# Reading a nanobody interface, swap by swap

The starting design is a nanobody modelled against dephospho-CoA kinase, the enzyme that completes coenzyme A synthesis.

Target: MKIIGLTGGTGSGKSTVVLLLSQLTKAYIIDADKIGHQIILKGQPAYYDIIQHFGREILKEDGEINRKCLGKIVFSDKNSLKILNQITHPRIKEEILKKIEQIKKSYSSYNYIVIDAALLIEAQLHKIVDEVWVVYAEEEKRIQRIMKRDGLNMEQAANRIKAQMPWEEMKKYADQIIDNGKDEEFTLKQLKCIVSKDINF

Starting nanobody: QVQLVESGGGLVQAEGSLRLSCLVSGDAFSDYALGWYRQAPGKQREFVARIRADDRARYADSVRGRFTISKDNSKKTLYLQMGSLQPEDTAVYYCRLVSLNDYWGQGTQVTVSS

All structures and binding effects here come from computation, not measurement. Residues are numbered sequentially along each chain, without an antibody numbering scheme.

The binder's CDR2 lies along target residues K172 to D175, with its arginines R50, R52 and R58 reaching the target's acidic E131 and D175. In CDR1, D31 and Y32 meet target K171, while L100 in CDR3 rests against target Y136, W167 and D179. Each step alters the running best, which is at first this design.

## 1. A53G

The binder's A53, in CDR2, rests against target K172. Should the A53G variant bind worse than the starting design?

No, it is predicted to bind better, and it becomes the running best. G53 forms a backbone-to-backbone hydrogen bond with target K172, and neighbouring D54 now touches target Y173. Removing the methyl group probably lets the two backbones approach more closely.

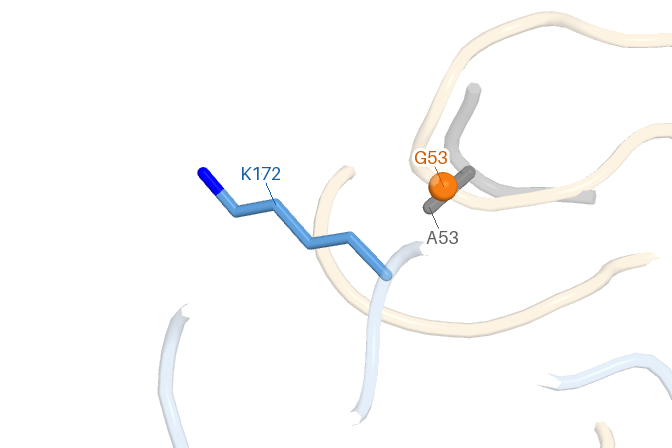
A53G beside target K172, with the old side chain in gray, the new one in orange and target residues in blue. Only one of the repeated predictions is pictured each time, with dashes for its possible hydrogen bonds; only those that persist from model to model count as bonds in the text.

## 2. R56G

In the running best, CDR2's R56 only grazes target H126 and K127. What is the verdict on R56G?

Detrimental, by prediction. G56 makes no lasting contact, the pose shifts, and the binder's R52 stops packing against target A174 and D175. Since the arginine touched so little, the likelier cause is that glycine loosens the loop.

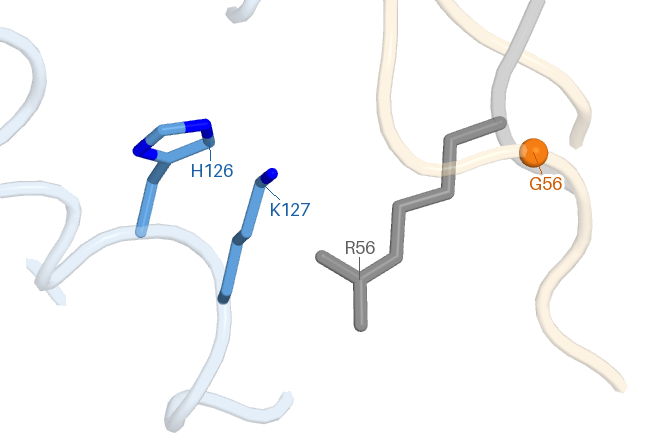
R56G with target H126 and K127.

## 3. D54V

The binder's D54 hydrogen-bonds to target K172, backbone to backbone, and touches target Y173. If the budget covers only improvements, does D54V qualify?

It doesn't; predicted binding goes down. V54 touches both target residues but loses the hydrogen bond. Branched valine may disfavor a turn shape that aspartate adopts easily.

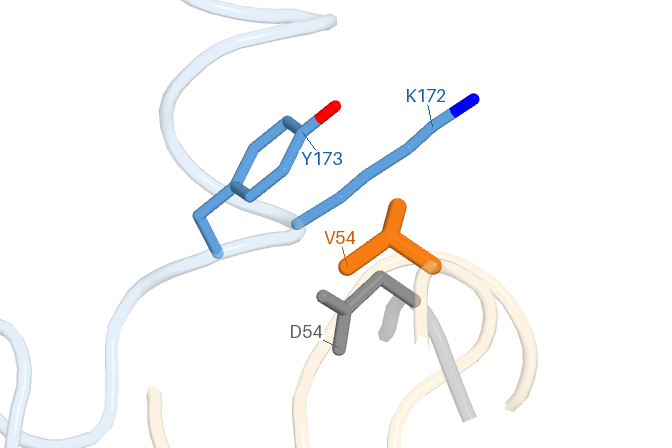
D54V with target K172 and Y173.

## 4. Y32H and R58Q

CDR1's Y32 lies against target K171 and I177. CDR2's R58 hydrogen-bonds to the backbone of target V129 and D130 and forms a salt bridge with target D175. Should Y32H with R58Q bind worse than the running best?

Yes, far worse in the prediction. H32 keeps target K171 but loses I177, while Q58 retains only the hydrogen bond to target D130. Lost packing and lost charge could both matter, and this step cannot separate them.

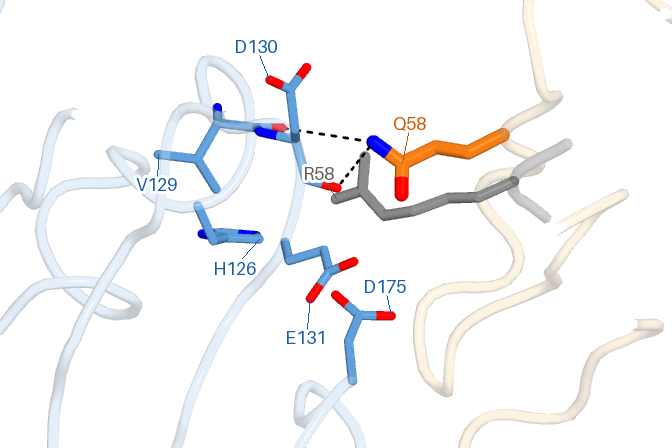
R58Q with target H126, V129, D130, E131 and D175.

## 5. D54P and R96K

D54 holds its backbone bond to target K172, while CDR3's R96 merely brushes target Q176. How do D54P and R96K fare together?

They are predicted to be severely detrimental. No reliable pose emerges, so there are no new contacts to read. Proline restricts the backbone and lacks an amide hydrogen, which could disrupt CDR2, but R96K may share the blame.

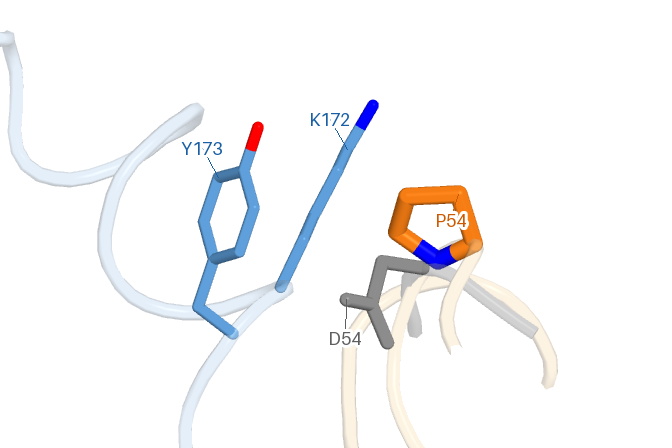
D54P near target K172 and Y173, with the variant laid onto the earlier design's pose.

## 6. Y32Q and R52D

Y32 touches target K171 and I177. CDR2's R52 runs along target Y173, A174 and D175, forming a salt bridge with the last. Does Y32Q with R52D earn a place among the improvements?

It doesn't; predicted binding falls steeply, and the binder's placement is uncertain. D52 would bring a negative charge near target D175, and Q32 gives up an aromatic ring. Either could be responsible.

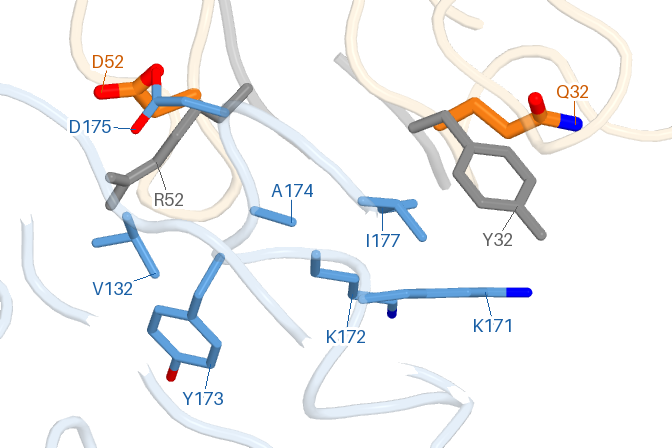
R52D and Y32Q, laid onto the earlier design's pose, with target V132, K171 to D175 and I177.

## 7. A28L and L34V

Neither A28 nor L34, both in CDR1, keeps a steady contact with the target. Should A28L with L34V weaken binding?

No, the pair is expected to bind better, and both swaps enter the running best. Neither new residue touches the target steadily, and binder R50 even loses its salt bridge to target E131. The contacts don't explain the gain, and neither swap can be credited alone.

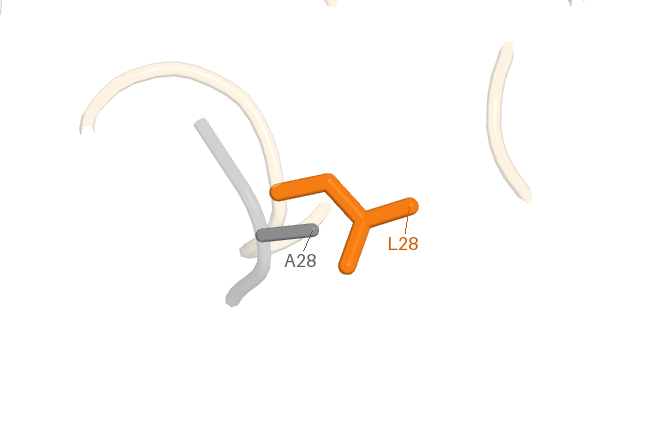
A28L, with no target residue close enough to draw.

## 8. A57I

CDR2's A57 has no lasting contact with the target. What is the verdict on A57I?

Neutral: predicted binding is about the same, so the running best stands. I57 also stays clear of the target, so its extra hydrophobic surface presumably has nothing to engage.

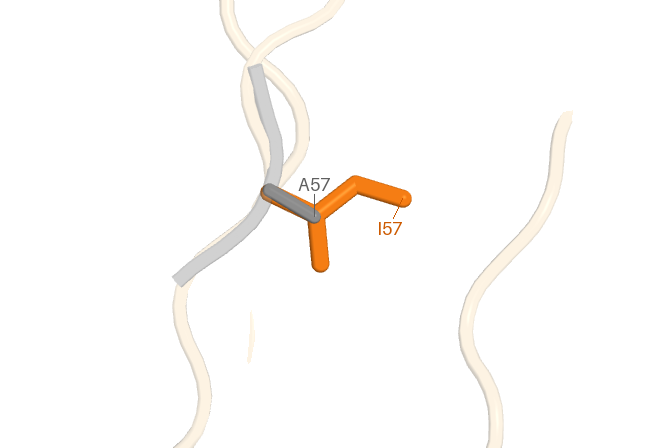
A57I, with no target residue near enough to show.

## 9. L100H

CDR3's L100 now sits against target Y136 and I177. With room only for better binders, does L100H qualify?

It doesn't; computed binding drops. H100 keeps target Y136 but trades I177 for D179, and the salt bridge from binder D102 to target K197 disappears. A polar ring probably suits this partly hydrophobic patch less well than leucine.

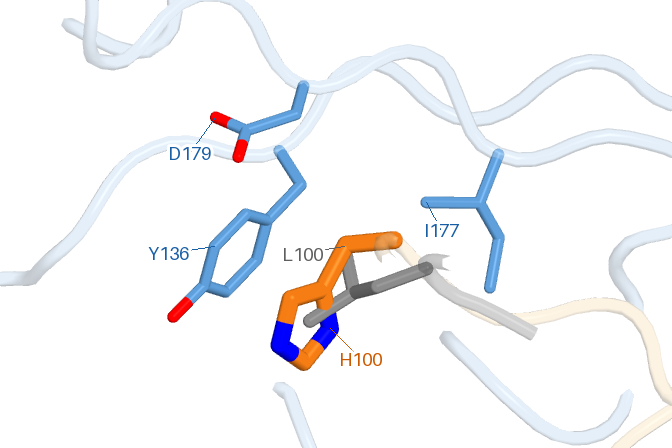
L100H with target Y136, I177 and D179.

## 10. R56T

The binder's R56 now just skims target K127. Should R56T bind worse than the running best?

No, it is predicted to bind better and becomes the running best. T56 makes no steady target contact, so the reason is uncertain. Threonine may remove an unhelpful positive charge near the target's lysine without loosening the loop, as glycine may have done in step 2.

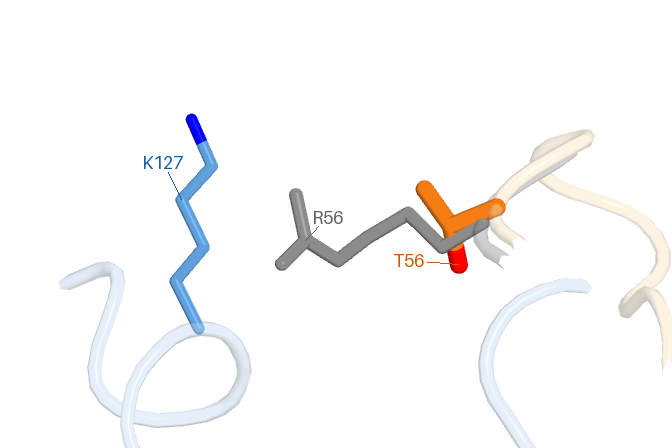
R56T with target K127.

## 11. R58H

The binder's R58 hydrogen-bonds to the backbone of target D130 and forms a salt bridge with target E131, though it also lies near the positive target K2. How is R58H judged?

Strongly detrimental, according to the prediction. H58 loses steady contact, and a renewed salt bridge from binder R50 to target E131 does not make up for it. Histidine is probably too short and too weakly charged to replace arginine here.

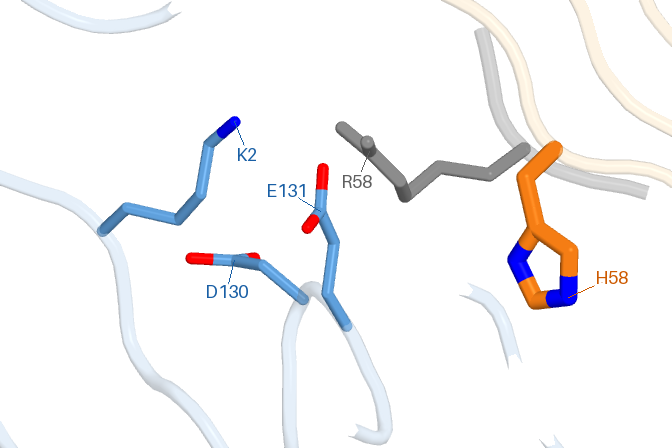
R58H with target K2, D130 and E131.

## 12. A33Y

CDR1's A33 lightly touches target A174 and D175. Does A33Y qualify as an improvement?

It doesn't; modelled binding goes down. Y33 packs against target D175, but binder R96 loses a hydrogen bond to target Q176. The ring may crowd a spot where alanine fits comfortably.

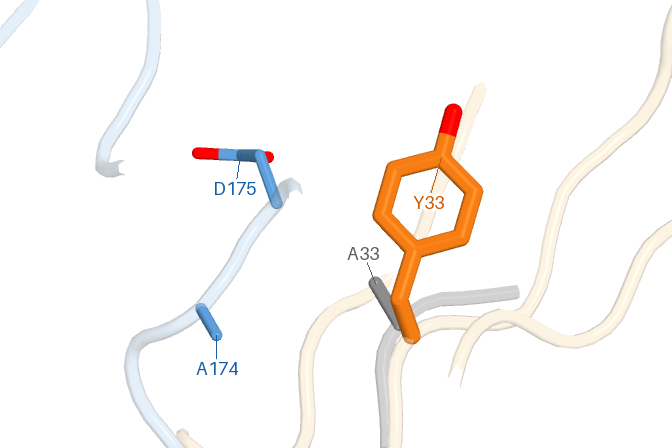
A33Y with target A174 and D175.

## 13. R52S

The binder's R52 lies along target Y173 to D175 and pairs with the charge of D175. Should R52S bind worse than the running best?

Yes, it is expected to bind far worse. S52 makes only glancing contact, and binder R58 switches its salt bridge from target E131 to D175. Serine offers neither reach nor charge, which suggests that losing R52 also contributed in step 6.

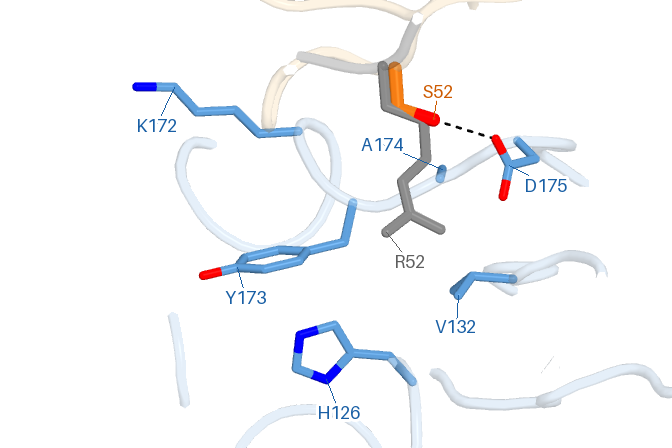
R52S with target H126, V132 and K172 to D175.

## 14. R58I

The binder's R58 engages the backbone of target D130 and the charge of target E131. What is the verdict on R58I?

Very detrimental, as predicted binding falls sharply. I58 only brushes target D130 and D175, and isoleucine's side chain can form neither a hydrogen bond nor a salt bridge. Together with the histidine and glutamine variants, this points to a need for a long, positive side chain.

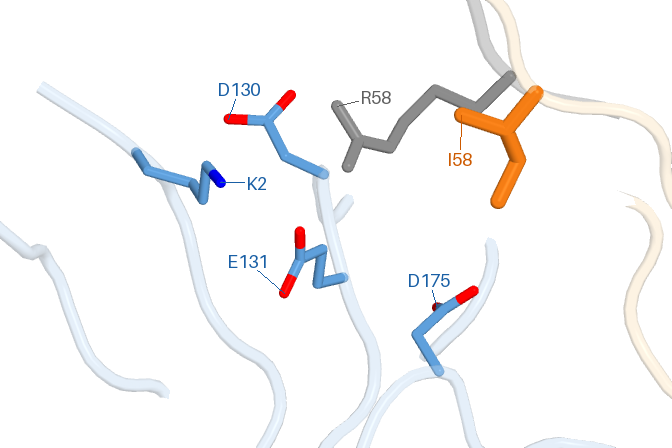
R58I with target K2, D130, E131 and D175.

## 15. A57I and V98I

A57 stays off the target, while CDR3's V98 rests on target Q176. Is A57I with V98I worth a budget reserved for gains?

It isn't; predicted binding declines. I57 still makes no steady contact, and I98 lies against target D175 instead of Q176. A57I was neutral in step 8, on an earlier running best, so suspicion falls on V98I, which puts hydrophobic bulk beside a charged group.

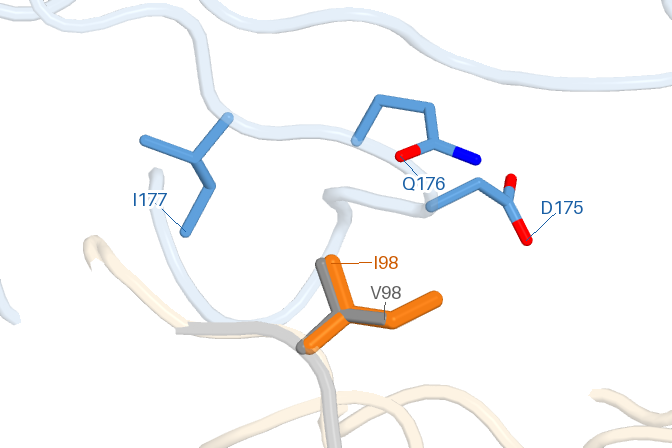
V98I with target D175, Q176 and I177.

## 16. S99Y

CDR3's S99 is in faint contact with target I177. Should S99Y bind worse than the running best?

Yes, the prediction is worse. Y99 makes no firmer contact than serine did, although neighbouring V98 gains contact with target D175 and I177. These changes offer no clear explanation for the loss.

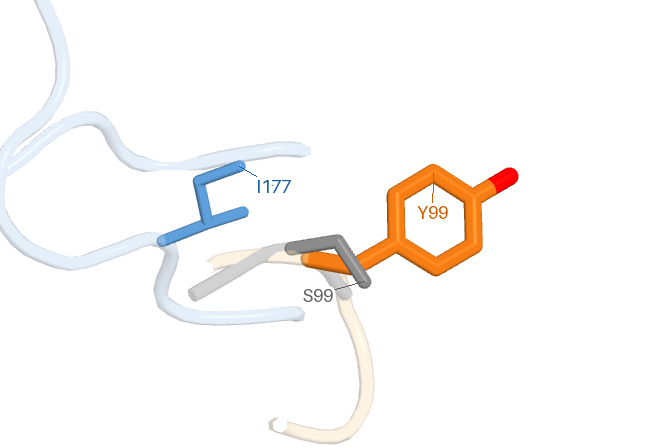
S99Y with target I177.

## 17. A33V

The binder's A33 sits at the edge of contact with target A174 and D175. How does A33V fare?

It is computed to be heavily detrimental. V33 presses on target Y173 and A174, while binder R52 stops packing against target D175 and binder D54 loses its backbone bond to target K172. Valine costs more than the larger tyrosine, perhaps because branching close to the backbone pushes CDR2 out of place.

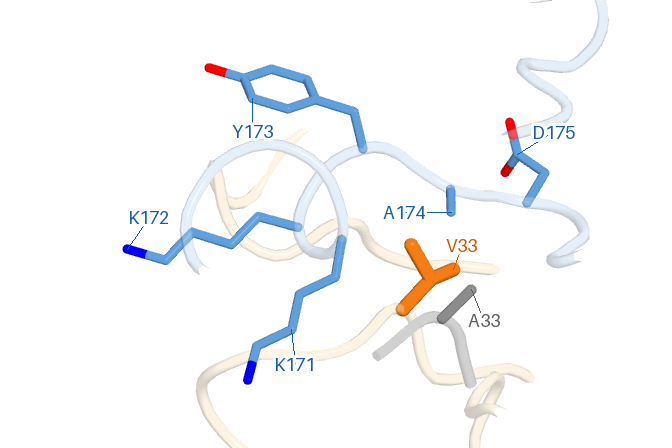
A33V with target K171 to D175.

## 18. G53D

The binder's G53 hydrogen-bonds to target K172 through the backbone. If only gains are kept, does G53D qualify?

It doesn't; predicted binding drops steeply. D53 has no steady contact, and the backbone bonds from both binder positions 53 and 54 are gone. An acid near a lysine might look attractive, but as step 1 also suggests, this position seems to do best without a side chain.

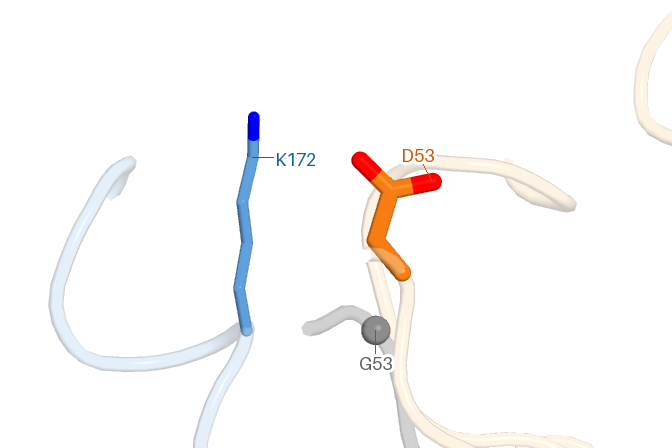
G53D with target K172.

## What this target wants

The overall best design comes from step 10 and carries A28L, L34V, A53G and R56T. It is predicted to bind far better than the start, with a confidently modelled interface.

Final nanobody: QVQLVESGGGLVQAEGSLRLSCLVSGDLFSDYAVGWYRQAPGKQREFVARIRGDDTARYADSVRGRFTISKDNSKKTLYLQMGSLQPEDTAVYYCRLVSLNDYWGQGTQVTVSS

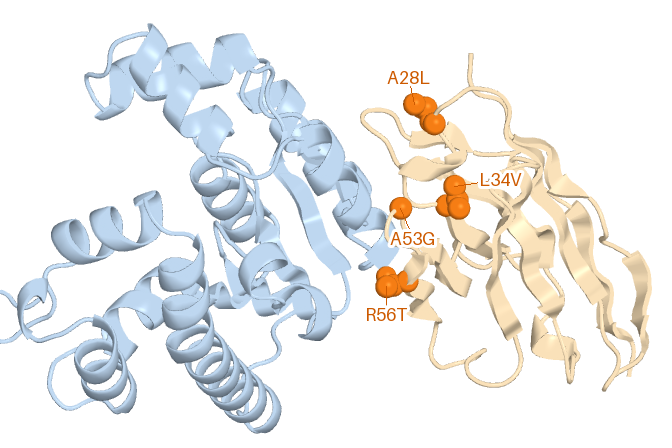
The final complex, with the target in pale blue, the binder in pale orange and side chains that differ from the start as orange spheres.

The predictions favor a CDR2 that combines positive charge with a close backbone fit. Arginine is preferred at binder positions 52 and 58, facing target D175 and D130/E131 respectively, with binder R50 also pairing with target D175. G53 and D54 support the backbone bonds to target K172, and nearby position 33 does best as alanine.

Around this core, the binder's D31 and Y32 hold target K171, V98 meets target Q176, and L100 rests on target Y136. Binder Q44 and D102 reach target N200 and K197, though neither was varied. Away from steady contact, the predictions favor threonine at binder position 56 and L28 together with V34.

They argue against shortening or neutralizing R52 and R58, adding bulk at 33, 53 or 99, and placing valine at 54, glycine at 56 or histidine at 100. Isoleucine at 98 is probably also best avoided.